The target is a barstar (barnase inhibitor) domain-containing protein from Rhizobium leguminosarum.

Target sequence: MGALLGLNEMIYYNVAPDKTFKYDLVVRVDRIVERDEELFQMFWDQGVLPNYFGWNMDALLDSIFLWKTKLNKKKILVDFVVNLATPSRTNKALYQCLRRQIEIWRDEDGVFDVYFRSDPDGDIRKKVENSGRVVTQAEWNERMSSRSKKHS

Starting binder: MSKEKDKKELKKLMKEVDKVIKKFEKKIEKVKGNPEKSEKRKAMLDQFKINSSILKKTDNPTKKTLLRFLLKYNIRQMKKIIKEKN

A model of the two together, with the target as the first chain:
Amino acid sequence: MGALLGLNEMIYYNVAPDKTFKYDLVVRVDRIVERDEELFQMFWDQGVLPNYFGWNMDALLDSIFLWKTKLNKKKILVDFVVNLATPSRTNKALYQCLRRQIEIWRDEDGVFDVYFRSDPDGDIRKKVENSGRVVTQAEWNERMSSRSKKHS
Amino acid sequence: MSKEKDKKELKKLMKEVDKVIKKFEKKIEKVKGNPEKSEKRKAMLDQFKINSSILKKTDNPTKKTLLRFLLKYNIRQMKKIIKEKN
């Protein structure tokens, strides 16, 4: 299964992030989480949330917006090493937030990448964007090389 | 929704933002003696001002929608702190 480029061209499926690309902020979902509180704790433990974090989805969305605005992080990665097992409402809220961030920052200097490393049946892609195109390995390699030059 | 209605709603929101900022600044002054609380509240106020400034200046509809939502959330949280006993 080839890599898929999402609707916003900054969301990737069935492929790992390029290890040679340097990000300024990285958050990984690298274990199964089933409750909202576990998701918030995972982000908190990675140091990407402010000290006044309110421990709810609205607070999480507010905090993600700050990464580019207050913290001035230019190259951001959100990496779903494993898929969320939180309630569907929570997943939808987070996915929509990430799509909005990508849309907001797409035309500005910087990078906001989201990876879903495992979506073999396209179930996550369908929920997130209802579309996507498969890119060849050559296209993937070229895009990663070009972005490294542009943002190095 | 007309352009005139959107302007009126934004103006009303910005007036509420100004009121909340003034009250929250007074609350920060009351906790000057507690560096942990003071630092957290200053950070929260700074983020609120940043969100407010971006909403005021932007023509991007996606930013406007997100920031109206975030500012309303921010106001609710800040009002809770304003009402707290120190």

All structures and binding outcomes here come from prediction, and nothing has been measured.

## Variant 1: I54M/F69N/L70F

The binder's I54, in helix 2, rests against the target's F65 and T69. In helix 3, F69 touches target D58, and L70 lies against target D62 and F65. Swapping all three is predicted to destabilize the complex severely, and no reliable binding mode emerges. Two side chains beside the target's F65 change shape while a ring becomes a small amide, so disturbed packing is plausible, though no one swap can be blamed.

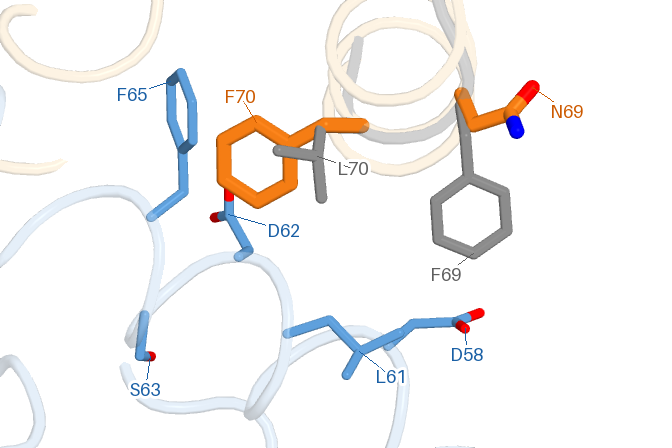
L70F and F69N overlaid on the parent's pose near target D58, D62 and F65, with old side chains in gray, new ones in orange and target residues in blue. Dashes in these pictures mark polar contacts in a single prediction; the description keeps to bonds found in a majority of the models.

## Variant 2: K40I

Binder K40, in helix 2, leans on the target's N51. With isoleucine there, predicted affinity falls sharply and the binder's placement becomes uncertain. A long, charged side chain has become short and nonpolar, but that one contact does not explain so large an effect.

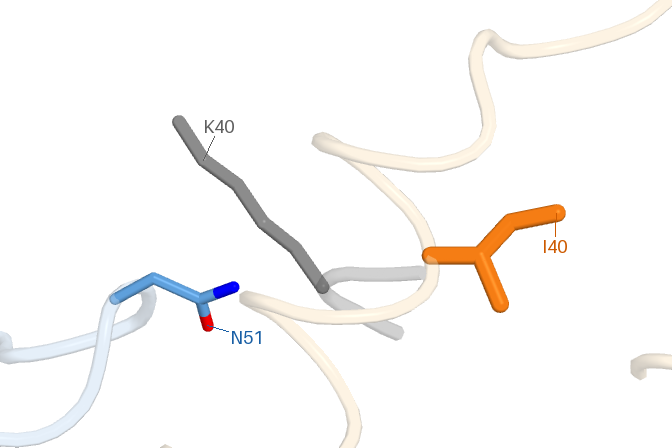
K40I beside target N51, superimposed on the parent's pose.

## Variant 3: D46E/I54F/L66M/L67N

Binder D46 forms a salt bridge with target K70, while binder I54, L66 and L67 surround the target's F65, with L66 also reaching target I104. This set is predicted to destabilize the complex greatly, leaving no dependable docked structure. Glutamate preserves the charge, so the likelier trouble is the nonpolar cluster, which gains both a bulky ring and a polar amide.

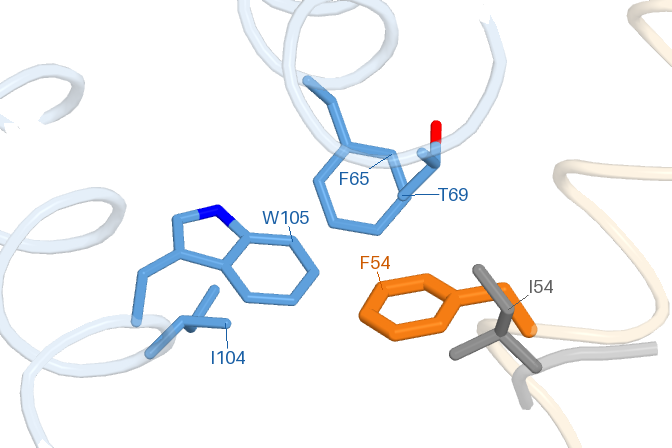
I54F overlaid on the parent's pose among target F65, T69, I104 and W105.

## Variant 4: L70I

Binder L70 sits against the target's D62 and F65, and this swap only moves a methyl branch. Predicted affinity drops steeply, with no trustworthy arrangement of the two chains. Isoleucine branches closer to the backbone and suits helices somewhat less well, so this spot may need leucine's shape as well as its hydrophobicity.

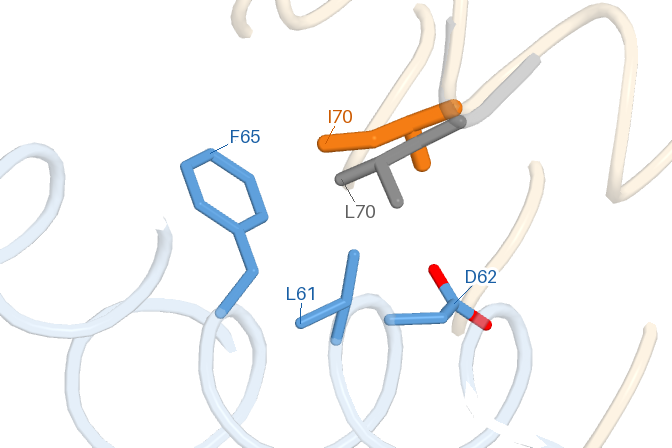
L70I with target L61, D62 and F65, placed in the parent's pose.

## Variant 5: K40R/A43S/F69Y

Binder K40 touches target N51, and F69 touches target D58. Binder A43 sits against target Y52, and its backbone hydrogen-bonds to target K70. Together the swaps are predicted to stabilize the complex, and this variant becomes the parent sequence.

R40 and S43 keep the contacts with target N51 and Y52, though the backbone bond is absent. Y69 still lies against target D58 and now hydrogen-bonds to it. A hydroxyl is a natural partner for a carboxylate and may account for the gain, but the three swaps are not separated.

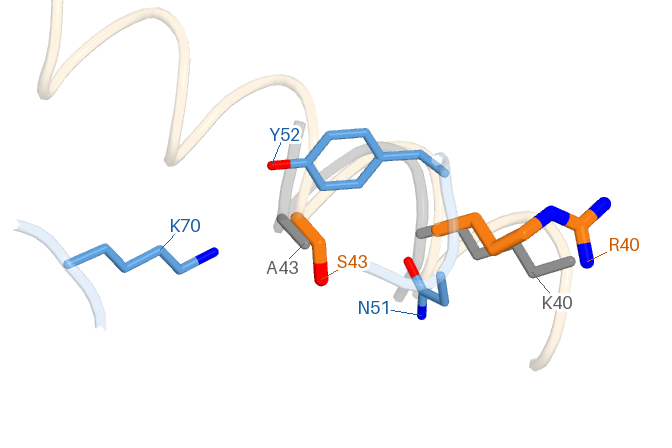
A43S and K40R with the target's N51, Y52 and K70.

## Variant 6: N74L

Binder N74, in helix 3, hydrogen-bonds to the target's D62. Leucine in its place is predicted to destabilize the complex badly, and the model cannot settle on a bound position. Leucine is similar in size but has no side-chain donor, so it probably crowds a charged group without offering it a partner.

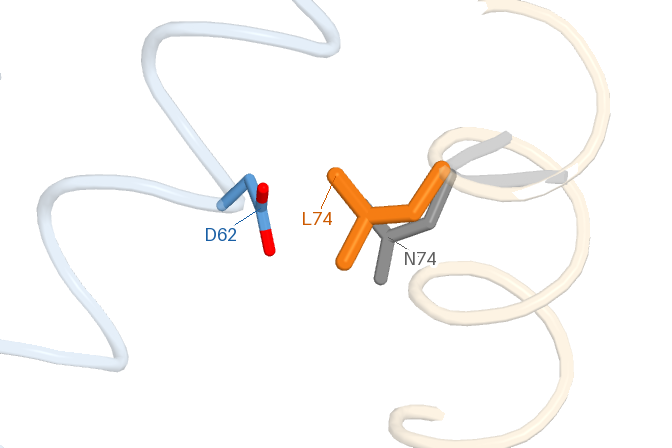
N74L next to target D62, overlaid on the parent's pose.

## Variant 7: Q47N

Binder Q47, in helix 2, hydrogen-bonds to the target's Y52 and D62 and presses against its Y52 and L66. When the side chain is shortened by one carbon, predicted affinity rises sharply, making this the new parent sequence.

N47 keeps the Y52 bond and L66 contact, loses the D62 bond and touches target K70. Nearby, binder N51 switches its hydrogen bond from target D62 to T69, binder I50 gains contact with T69, and binder I54 leaves target F65. The shorter amide may let helix 2 seat more comfortably, since added hydrogen bonding does not explain the gain.

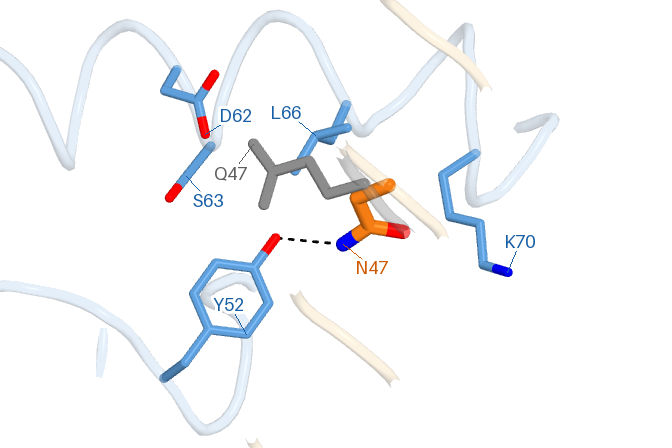
Q47N amid target Y52, D62, L66 and K70.

## Variant 8: S43A/L67Q/L70R

Binder S43 touches target Y52, binder L67 and L70 flank target F65, and L70 also meets target D62. Predicted affinity falls a long way, and no convincing complex forms. The starting design accommodates alanine at 43, so suspicion rests on placing a polar and a charged side chain against an aromatic ring.

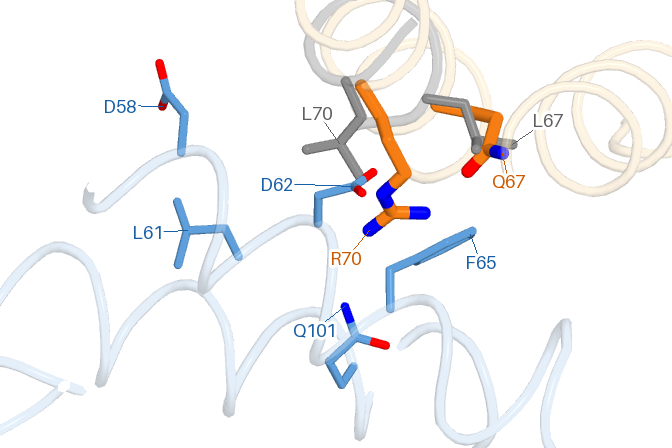
L70R and L67Q superimposed on the parent's pose near target D58, D62 and F65.

## Variant 9: I50M/K63S/L67R/Y73H

In the parent sequence, I50 contacts target T69 and K70, K63 contacts target F65 and I104, and L67 also meets F65. Binder Y73 covers target D58 and A59 and hydrogen-bonds to target N56. The four swaps are predicted to destabilize the complex heavily, with docking left unresolved. Shortening 63 and charging 67 could strip nonpolar cover from F65, while histidine lacks tyrosine's reach.

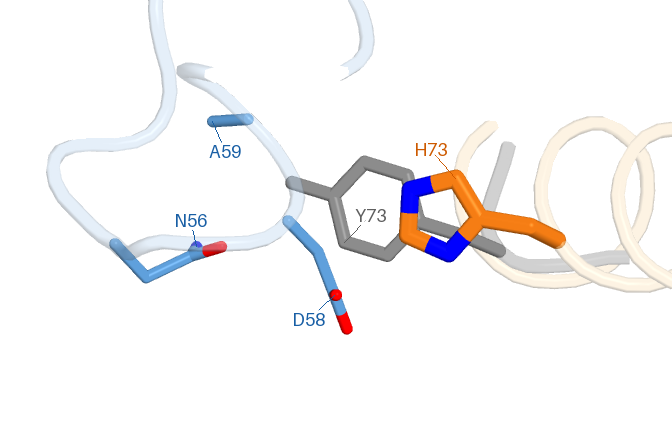
Y73H with target N56, D58 and A59, shown in the parent's pose.

## Variant 10: N47I/N51W/L67M

Binder N47 hydrogen-bonds to target Y52 and touches target L66 and K70. The binder's N51 bonds to target T69 and, like its L67, contacts target F65. Here predicted affinity falls steeply.

I47 keeps its neighbors but cannot make the Y52 bond, and M67 stays on F65. W51 spreads across target D62, F65, L66 and T69, hydrogen-bonding to D62, while binder I50 loses target T69 and K70. The large indole may wedge the helix away, so a residue can gain contacts while the overall fit worsens.

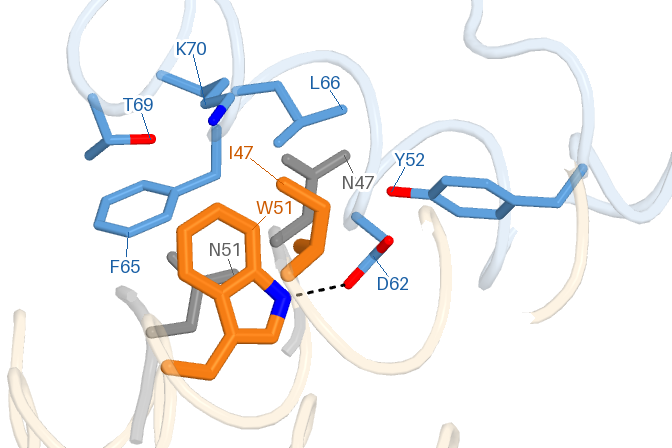
N51W and N47I among target Y52, D62, F65, L66, T69 and K70.

## Variant 11: M44T/Y69H/L70V

Binder M44 lies against target Y52, Y69 hydrogen-bonds to target D58, and L70 meets target D62 and F65. A large fall in predicted affinity follows, with no credible bound structure. All three side chains shrink, probably leaving gaps. Valine also branches near the backbone, as the isoleucine in variant 4 does.

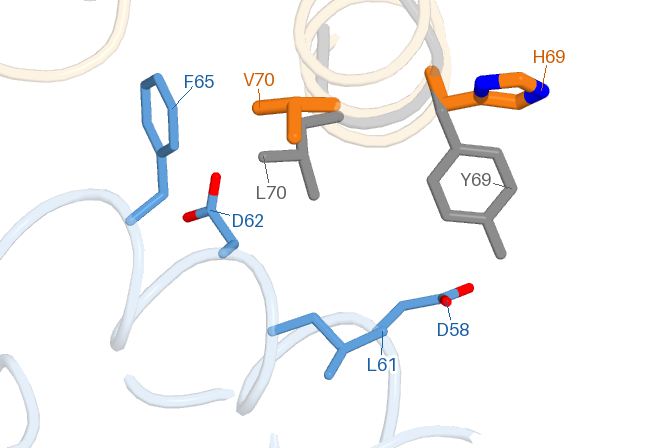
L70V and Y69H overlaid on the parent's pose beside target D58, D62 and F65.

## Variant 12: K63P/L67M/Y69R

These swaps all lie in helix 3, where K63 touches target F65 and I104, L67 touches F65, and Y69 bonds to target D58. They are predicted to destabilize the complex strongly, and the binder finds no well-defined position. Proline is the main suspect because it lacks the backbone NH used in helical hydrogen bonding, although it is not tested alone.

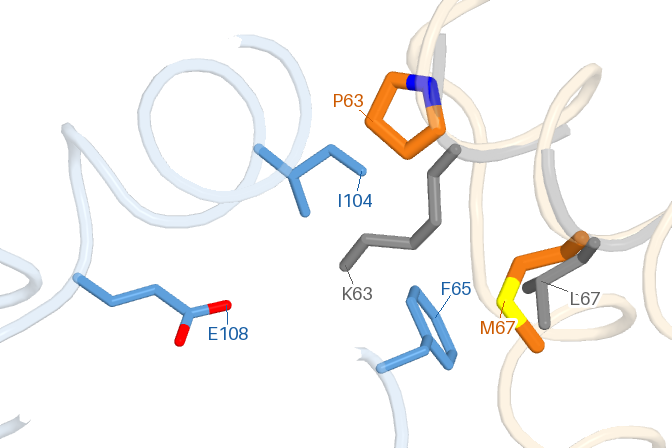
K63P and L67M placed in the parent's pose near target F65, I104 and E108.

## Variant 13: M44S/N47M/N74K

Binder M44 rests on target Y52, while binder N47 and N74 hydrogen-bond to target Y52 and D62, respectively. Predicted affinity plunges, and the modelled docking is unreliable. Both short amides and some nonpolar cover for Y52 disappear at once. Lysine could in principle pair with D62, but may be too long for this spot.

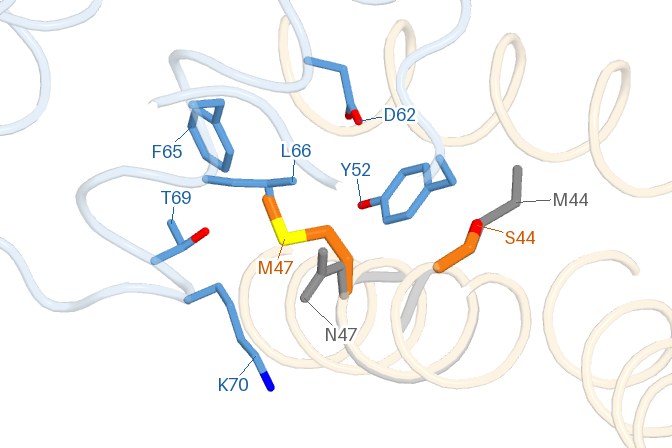
N47M and M44S superimposed on the parent's pose, with target Y52, D62, L66 and K70.

## Variant 14: Y73F

Binder Y73 lies over the target's D58 and A59 and hydrogen-bonds to its N56. Removing just the hydroxyl is predicted to destabilize the complex drastically, leaving the binding mode undetermined. This polar patch seems to favor a ring with a polar tip. The N56 bond may not be the whole reason, since the starting design docks without it.

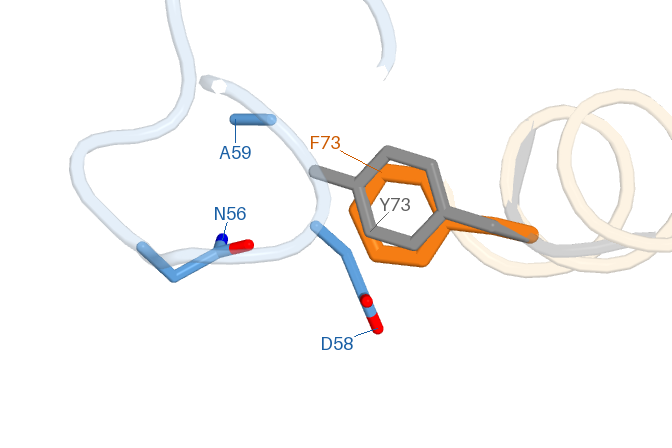
Y73F by target N56, D58 and A59, overlaid on the parent's pose.

## Variant 15: R40S/S43N/D46T/L66F

Binder R40 touches target N51 and Y52, S43 touches Y52, and D46 only grazes target K70. Binder L66 sits against target F65. With these swaps predicted affinity falls far, and no clear docking arrangement remains. Serine may be too short at 40 and phenylalanine too bulky at 66, and threonine removes an acid near K70, but their effects cannot be untangled.

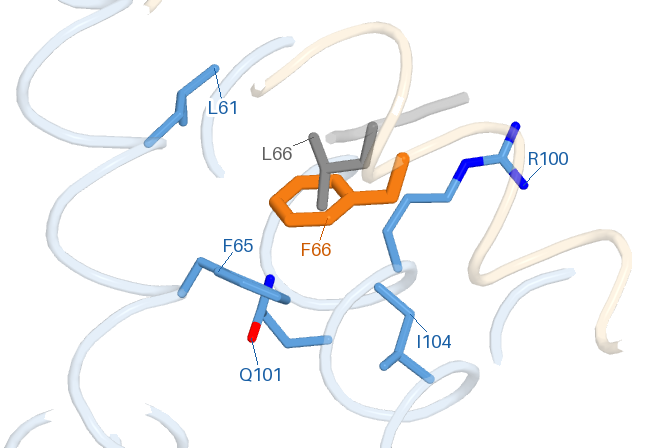
L66F near target L61, F65, R100 and I104.

## Variant 16: R40I/M44L/N51L/T62K

Binder R40 contacts target N51 and Y52, and M44 also meets Y52. The binder's N51 touches target F65 and bonds to target T69, while its T62 rests on target R100 and I104. Predicted affinity rises, and this variant takes over as the parent sequence.

I40 and L44 keep their predecessors' partners. L51 gives up the T69 bond but offers F65 a nonpolar surface, and K62 forms a salt bridge with target E103. Binder N47 and Y73 gain target D62, and binder L66 regains target I104, while N47 leaves target K70 and binder I50 leaves T69. Better matching of both nonpolar and charged groups could explain the gain, though no swap is isolated. Isoleucine at 40 fares poorly in variant 2, so its effect apparently depends on the surrounding sequence.

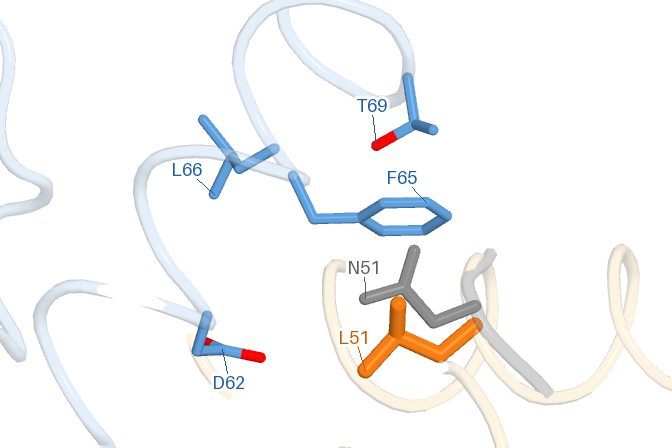
The binder's N51L swap with target D62, F65, L66 and T69.

## Variant 17: L51I/K63Y/L66Y/N74H

Binder L51 and L66 contact target F65, with L66 also on target I104. Binder K63 lies along target I104 and W105 and pairs with target E108, and binder N74 bonds to target D62. The combination is predicted to destabilize the complex profoundly, and no dependable placement is found. Two tyrosines may overcrowd the nonpolar patch, and the charge that pairs with E108 is gone.

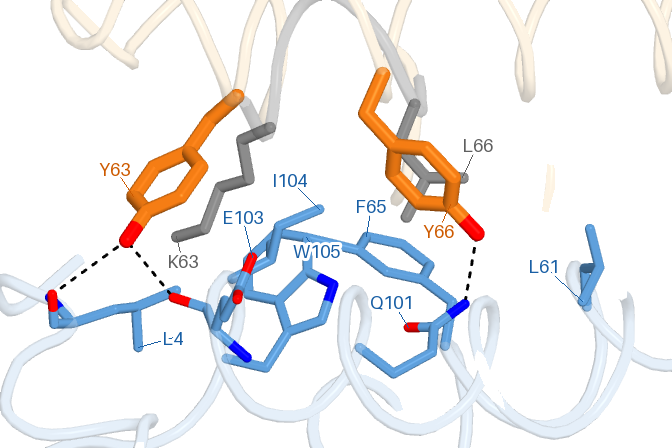
L66Y and K63Y near target F65, E103, I104 and W105.

## Variant 18: I50L/L70I/N74L

Binder I50 touches target K70, binder L70 meets target D62 and F65, and N74 hydrogen-bonds to D62. Predicted affinity falls by a wide margin.

L50 and I70 keep those partners, but L74 has no consistent target contact. Binder N47 also loses its D62 bond, and the salt bridge from binder D46 to target K70 breaks. New contacts, including one from binder Y73 to target N56, do not compensate. Depriving D62 of two donors is a likely cause, and both L70I and N74L also fare poorly alone.

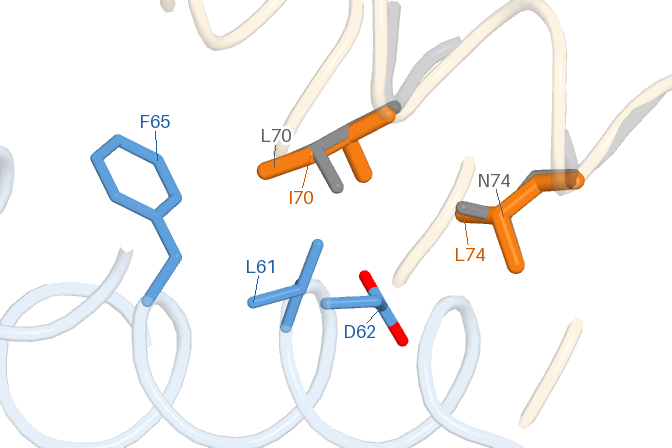
L70I and N74L beside target L61, D62 and F65.

## Variant 19: E39I/L51M/L66A/Y69E

Binder E39 just brushes target N51. Binder L51 and L66 contact target F65, L66 also meets target I104, and Y69 bonds to target D58. These swaps are predicted to destabilize the complex substantially.

The binder shifts position. M51 stays on F65 and I39 grazes target Y52, but A66 now touches target R100 and E69 pairs with target R99. Binder I54 and L67 pick up target W105 and I104, respectively, while binder L44 loses Y52 and N47 loses its bond to it. Repulsion between E69 and D58, along with the space alanine leaves, may drive the slide.

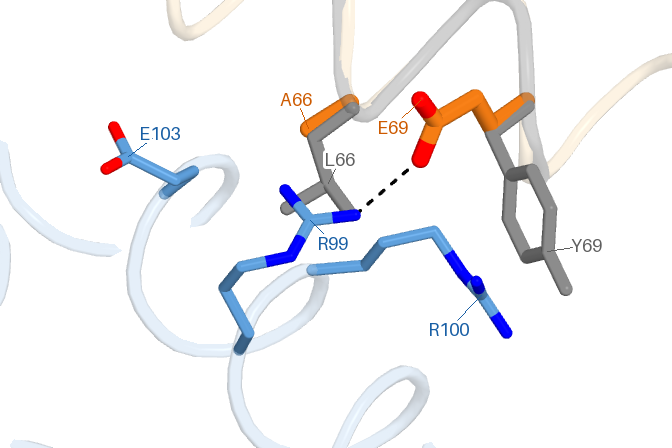
L66A and Y69E with target R99, R100 and E103, the parent binder superimposed on the new pose.

## What the predictions favor

The best design is variant 16, which carries K40I/A43S/M44L/Q47N/N51L/T62K/F69Y relative to the start. Its predicted affinity is far higher, and its interface is modelled with confidence.

Final binder: MSKEKDKKELKKLMKEVDKVIKKFEKKIEKVKGNPEKSEIRKSLLDNFKILSSILKKTDNPKKKTLLRYLLKYNIRQMKKIIKEKN

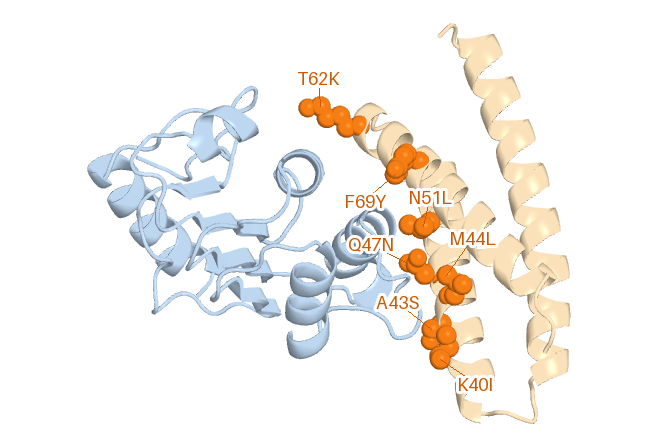
The final complex, with the target in pale blue, the binder in pale orange and side chains that differ from the start as orange spheres.

The predictions favor leucines at binder positions 51, 66, 67 and 70 around the target's F65, with the strongest evidence at 70. Target Y52 takes nonpolar cover from binder 40 and 44, a small neighbor at 43 and a hydrogen bond from 47, where asparagine clearly outperforms glutamine.

The target's D58 and D62 favor polar partners: tyrosines at binder 69 and 73, asparagines at 47 and 74, and arginine at 76. Further salt bridges join binder D46, K62 and K63 to target K70, E103 and E108, respectively, though none is tested alone.

The clearest things to avoid are isoleucine at binder 70, leucine at 74 and loss of the hydroxyl at 73. Combined swaps also argue, less directly, against bulky rings or polar groups replacing the leucines around target F65, proline in helix 3, and an acid facing target D58.